# Reading substitutions in a nanobody designed against ferredoxin

The target, ferredoxin: MGKYKLEHDRPNCIGCGACAAVCPEFWEMVEDGKSDIKGAPTRSDHWQEAEFDEKDFEGNKEAADACPVNVIHITNKETGEKVI

The starting nanobody (both chains are numbered sequentially): QVQLQESGGGLVQAGGSLRLSCAASGGDTDFKAMAWFRQAPGKAREFAAGISSYGRLIDYEDSVKGRFTISRDNAKNTMYLQMNSLKPEDTAVYYCAAPHFFNPLTYLREEGYDYWGKGTQVTVSS

All structures and effects on binding described here are computed, and none has been measured experimentally.

## Step 1: S53K, F101Y and P104L

The starting nanobody cannot be placed reliably on the target, so its contacts are unknown. What follows from S53K in its CDR2 loop, together with F101Y and P104L in CDR3?

Result: The trio is predicted to boost binding and becomes the baseline. K53 forms a salt bridge with target D65 and a backbone hydrogen bond to target E62, while Y101 rests against target P68. L104 touches target G17 and A21 and hydrogen-bonds to target C16, backbone to backbone. Any of the three could be responsible.

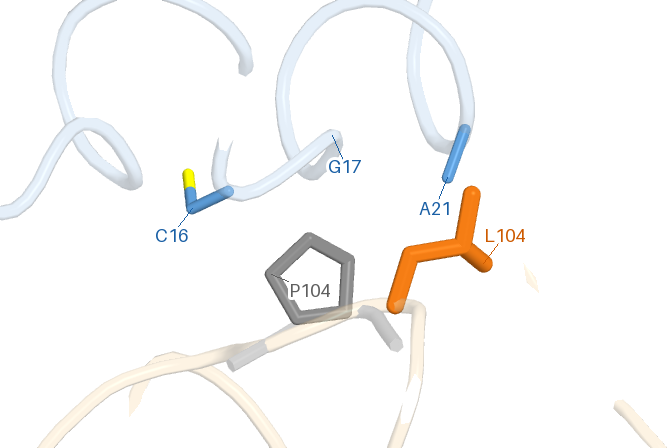
P104L beside target C16, G17 and A21, with the old side chain gray, the new one orange and target residues blue. These views use one predicted model apiece and draw its polar contacts as dashes; only those that persist from model to model count as bonds in the text.

## Step 2: G55R

Binder G55 only grazes target E62. What does G55R do beside this acidic residue?

Result: It is predicted to be neutral and is not kept. R55 also only grazes E62, and the nanobody shifts. Binder Y54 gains contact with target E58 and K61, and binder D30 escapes the like charge of target D65. However, binder K32 loses its bonds to D65 and approaches the positive K61, so gains and losses may cancel.

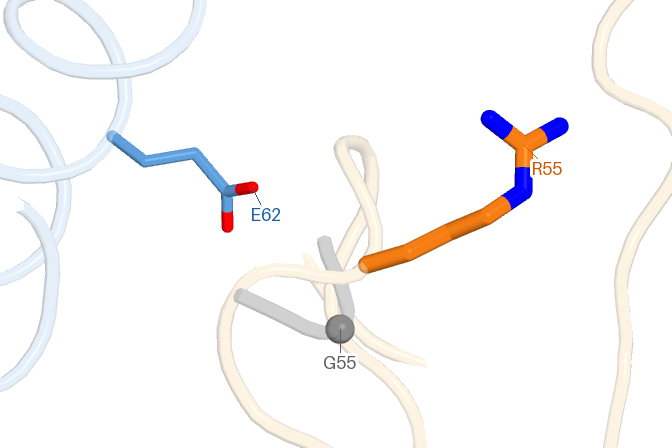
G55R near target E62.

## Step 3: L108R

Binder L108, in CDR3, has no lasting contact with the target. How does L108R fare?

Result: A large boost in binding is predicted, and R108 joins the baseline. It has no lasting contact either, although binder Y101 now reaches target C16. Loop shape or long-range attraction to the acidic target might contribute, but the contacts do not explain so large a gain.

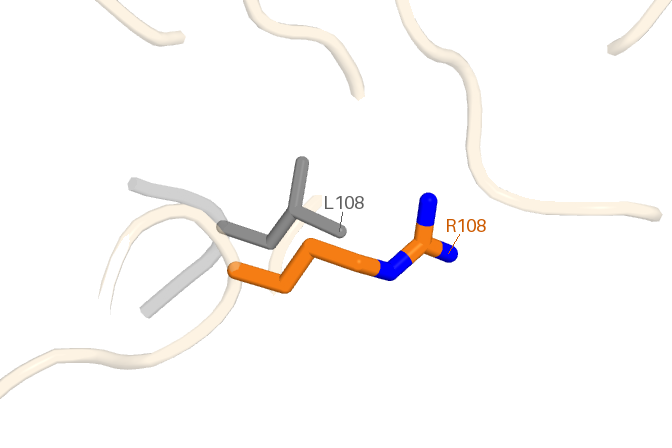
L108R, with no target residue close enough to draw.

## Step 4: F102Y

Binder F102 lies against A18, A21 and V22 on a target helix. What happens when F102Y adds a hydroxyl?

Result: The substitution is computed to be highly unfavorable and is dropped. The nanobody no longer docks convincingly, perhaps because these nonpolar side chains offer the hydroxyl no hydrogen-bond partner.

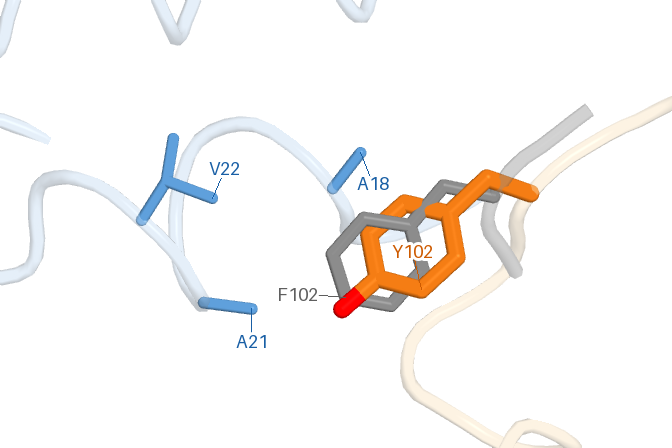
F102Y with target A18, A21 and V22.

## Step 5: A33L

Binder A33, in CDR1, makes no persistent target contact. What comes of enlarging it with A33L?

Result: This is predicted to be beneficial and is carried forward. L33 makes no persistent contact either, and binder L104 loses its touch on target A21. The contacts leave the gain unexplained, though leucine may support the loops from within.

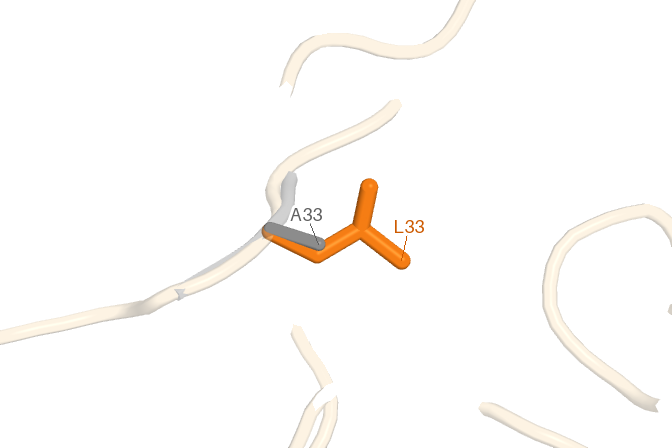
A33L, with no target residue within drawing range.

## Step 6: K53P

Binder K53 pairs with target D65 and hydrogen-bonds through its backbone to target E62. What is the effect of K53P?

Result: Predicted binding is sharply diminished, no reliable pose remains, and lysine stays. Proline lacks both the positive charge and a backbone NH, so it plausibly undermines both interactions.

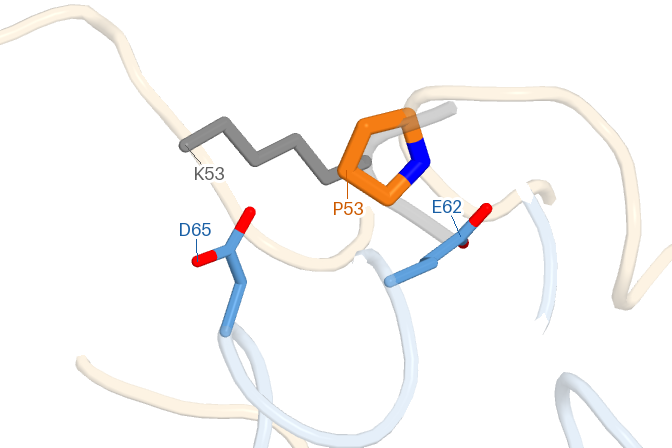
K53P beside target E62 and D65.

## Step 7: Y101F and F102W

Binder Y101 touches target C16 and P68, while binder F102 covers target A18, A21 and V22. How do Y101F and F102W fare together?

Result: The pair is predicted to be strongly deleterious and is discarded. F101 keeps P68 but loses C16, and W102 meets the same three residues as before. The lost contact or tryptophan's bulk could be to blame, but this step cannot separate them.

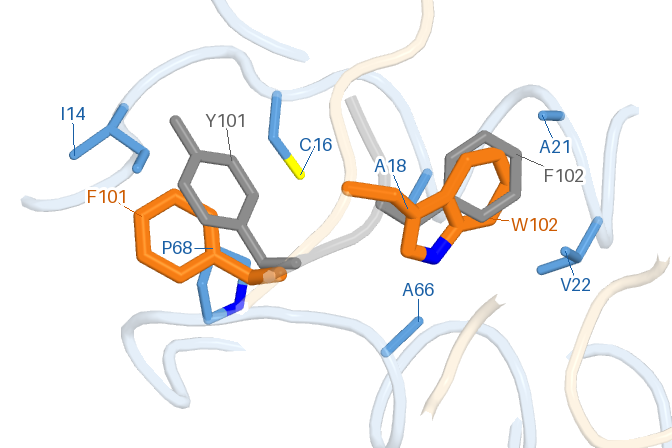
Y101F and F102W among target C16, A18, A21, V22 and P68.

## Step 8: R56T

Binder R56 forms a salt bridge with target E25, hydrogen-bonds to the backbone of target V22, and lies along target V22, G59 and E62. What does the shorter side chain of R56T do?

Result: It is predicted to diminish binding, so arginine stays. T56 touches and hydrogen-bonds to E62 alone, which apparently cannot replace arginine's reach and charge.

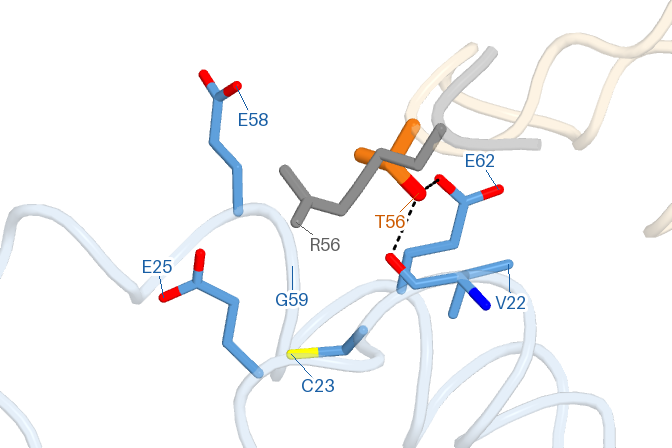
R56T near target V22, E25, G59 and E62.

## Step 9: F102Y with L33 present

Binder F102 still sits against target A18, A21 and V22. How does F102Y behave now that the baseline includes L33?

Result: Again it is computed to be highly unfavorable and is set aside. This time there is a pose, in which Y102 touches target G17, A18 and A21 but loses V22. The hydroxyl may push the ring off its nonpolar seat.

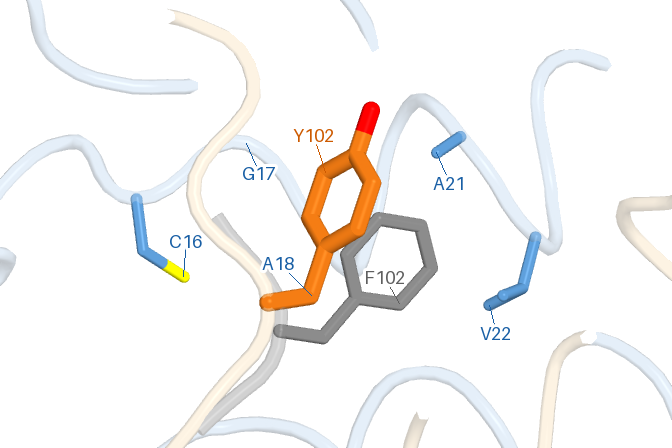
F102Y beside target G17, A18, A21 and V22.

## Step 10: R56Y and L104F

Binder R56 bonds to target E25 and V22, while binder L104 touches target G17 and bonds to the backbone of target C16. What if R56Y and L104F make both aromatic?

Result: A steep loss of binding is predicted, and neither is kept. Y56 meets target E58, G59 and E62 but lacks the E25 salt bridge. As the pose shifts, F104 leaves C16 for target A18, A21 and A66, and binder K32 loses its bonds to target D65. The new packing seems a poor trade for these polar anchors.

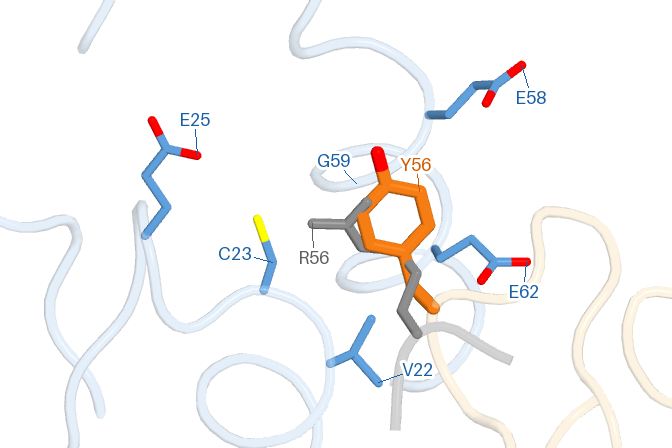
R56Y near target V22, E25, E58, G59 and E62.

## Step 11: L104Y

Binder L104 has its backbone bond to target C16 and its contact with target G17. What does L104Y do alone?

Result: The prediction is neutral, and the baseline stands. Y104 preserves both interactions and adds target A21, suggesting that there is room for a ring but little reward for it.

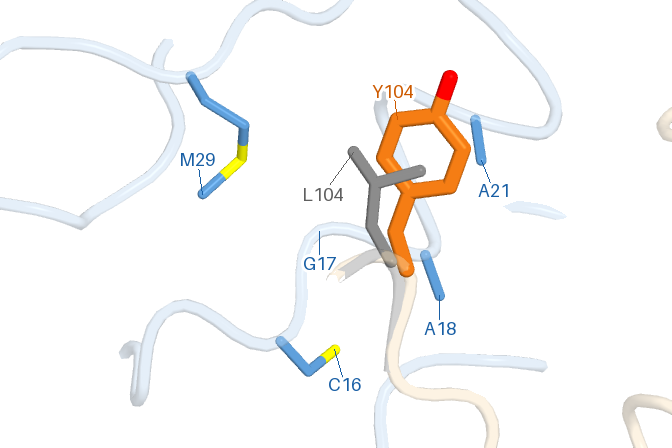
L104Y beside target C16, G17 and A21.

## Step 12: S52D and L57V

Binder S52 hydrogen-bonds to target E62, and binder L57 touches target A21. What follows from S52D with L57V?

Result: Together they are predicted to be severely deleterious, leave no dependable pose, and are dropped. Aspartate probably repels E62, and valine may fall short of A21, though neither is tested alone.

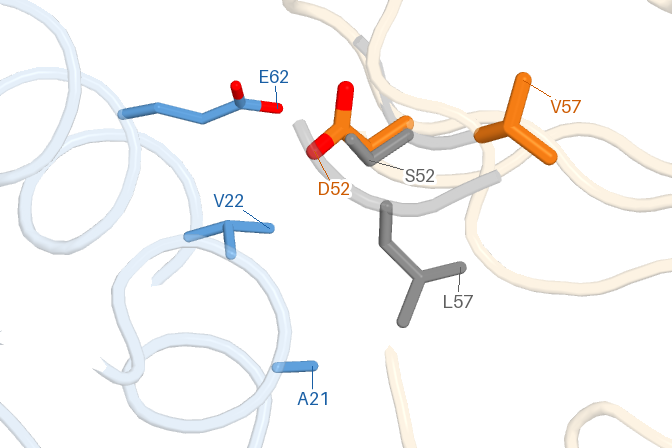
S52D and L57V with target A21, V22 and E62.

## Step 13: L104M

Binder L104 still meets target C16 and G17. How does the more flexible side chain of L104M compare?

Result: Predicted binding is about unchanged, so leucine remains. Like tyrosine, M104 retains both contacts and adds target A21. The backbone bond may matter more here than the side chain.

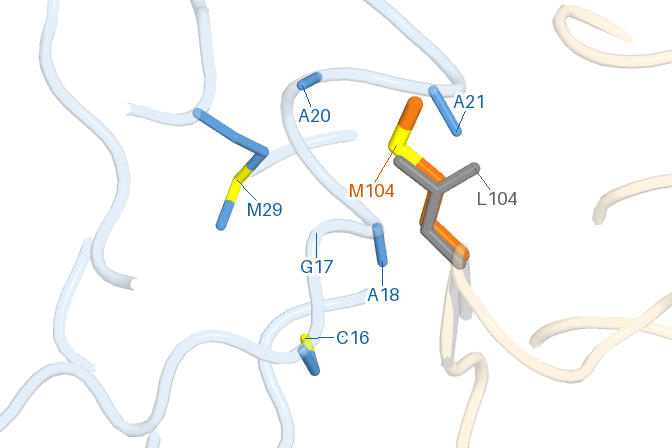
L104M near target C16, G17 and A21.

## Step 14: Y101H, F102N and L104A

Binder Y101, F102 and L104 together cover target C16, G17, A18, A21, V22 and P68. What do Y101H, F102N and L104A do?

Result: The combination is computed to be very unfavorable and is not adopted. No trustworthy pose emerges, probably because smaller or more polar side chains remove much of CDR3's hydrophobic surface at once.

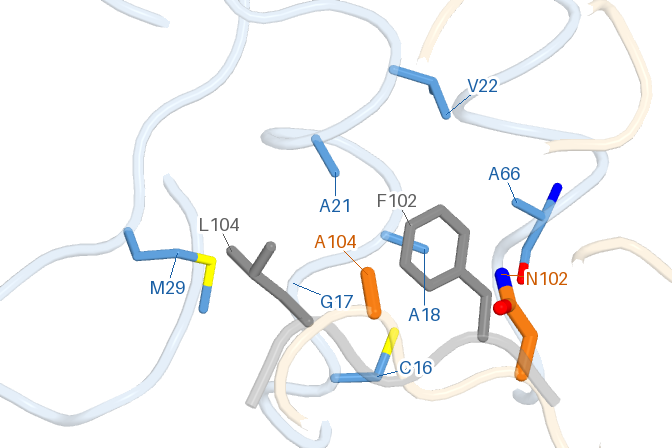
F102N and L104A with target C16, G17, A18, A21 and V22.

## Step 15: L57P

Binder L57 leans on target A21. What happens with L57P?

Result: It is predicted to diminish binding greatly and is discarded. The model cannot settle on a pose. Proline may both shorten the reach toward A21 and distort CDR2.

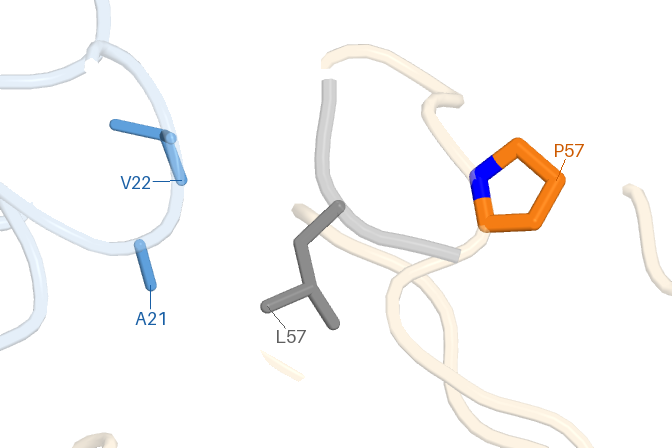
L57P near target A21 and V22.

## Step 16: R56S and L104F

Binder R56 reaches target E25, V22, G59 and E62, and binder L104 meets target C16 and G17. How does R56S fare alongside L104F?

Result: The pair is predicted to be deleterious, and the baseline holds. S56 touches V22 and hydrogen-bonds to E62 but loses E25. F104 keeps its predecessor's contacts and adds target A21. Given the outcome of R56T, losing arginine is the likelier cause.

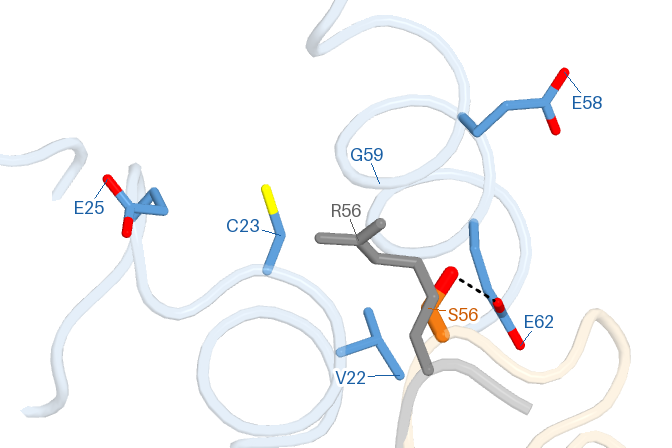
R56S beside target V22, E25, G59 and E62.

## Step 17: Y54N, L57N and N103R

Binder Y54 lies against target E62 and bonds to it through the backbone, binder L57 touches target A21, and binder N103 brushes target C16. What comes of Y54N, L57N and N103R?

Result: The set is computed to be strongly unfavorable and is dropped, with no credible pose. Replacing two large CDR2 side chains with asparagine may cost packing, but R103 could also contribute.

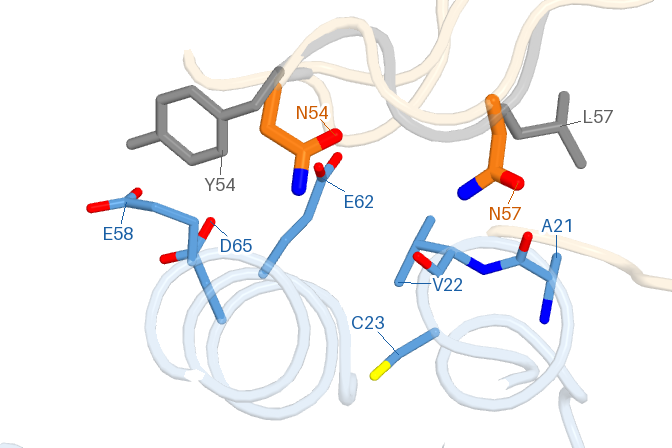
Y54N and L57N near target A21, V22 and E62.

## Step 18: Y54F

Binder Y54 meets target E62 through both packing and a backbone hydrogen bond. What changes when Y54F removes its hydroxyl?

Result: The substitution is predicted to be neutral, and tyrosine stays. F54 keeps both interactions, so the hydroxyl appears dispensable.

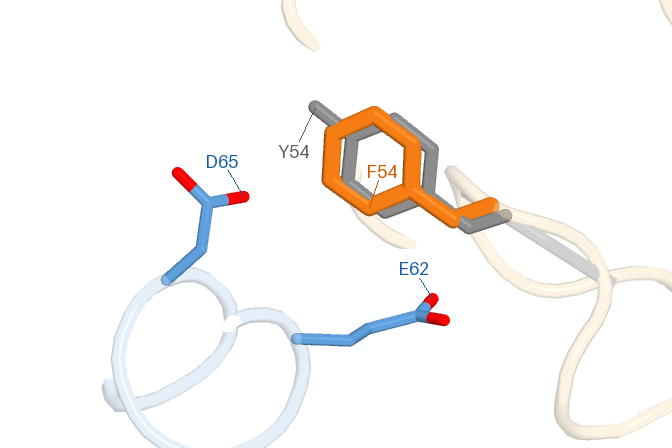
Y54F beside target E62 and D65.

## Step 19: L57F and L104N

Binder L57 touches target A21, while binder L104 meets target C16 and G17. What do L57F and L104N do together?

Result: The pair is computed to be favorable and enters the baseline. F57 spans target A21 and V22, N104 preserves the C16 backbone bond and the G17 contact, and binder N103 now rests against C16. Wider hydrophobic coverage by F57 is a plausible reason, but neither substitution is isolated.

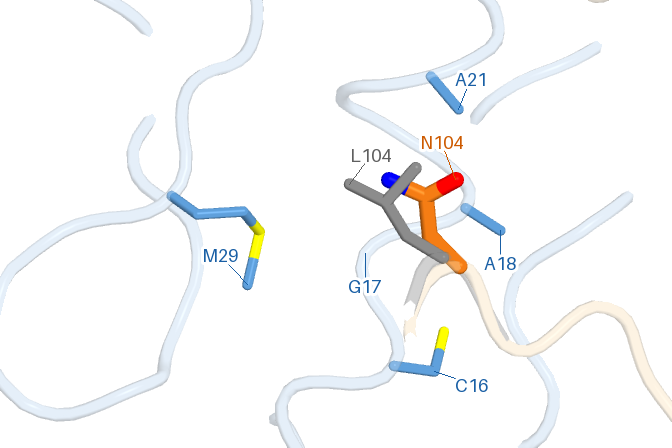
L104N near target C16, G17 and A21.

## What ferredoxin wants from a binder

The best design overall carries A33L, S53K, L57F, F101Y, P104N and L108R. It has a confidently modeled interface and is predicted to bind far better than the start.

Its sequence: QVQLQESGGGLVQAGGSLRLSCAASGGDTDFKLMAWFRQAPGKAREFAAGISKYGRFIDYEDSVKGRFTISRDNAKNTMYLQMNSLKPEDTAVYYCAAPHYFNNLTYRREEGYDYWGKGTQVTVSS

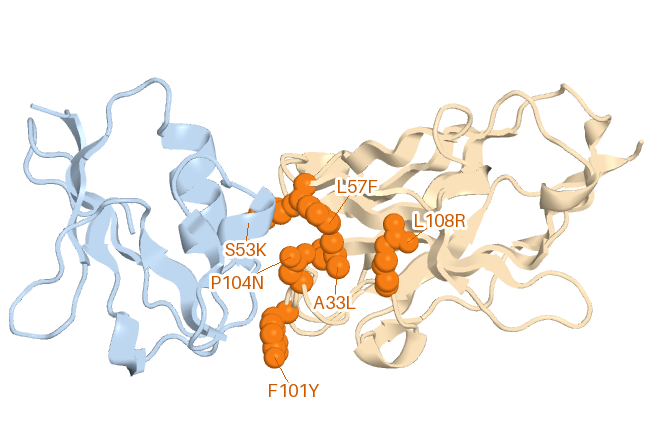
The final complex, with the target pale blue, the binder pale orange and side chains that differ from the start as orange spheres.

The predictions favor hydrophobic cover for target A18, A21 and V22, supplied by binder F102 and F57. Position 102 appears especially selective, since even an added hydroxyl is strongly disfavored. Nearby, binder Y101 rests on target C16 and P68. Binder position 104 accepts several side chains, all of which keep the backbone bond to C16 in the neutral or favorable variants.

Against the target's acidic residues, the predictions favor positive charges and hydrogen-bond donors. Binder R56 pairs with target E25, and binder K32 and K53 pair with target D65. Target E62 takes hydrogen bonds from binder S52 and the backbone at 53 and 54, where either tyrosine or phenylalanine serves at 54. Binder L33 and R108 are also favored, despite making no lasting target contact.

The predictions argue against proline at binder positions 53 or 57, replacing R56, and trading away F102. Less certainly, because the evidence comes from combined substitutions, they also argue against an acid facing target E62 and against small or polar side chains over the hydrophobic patch.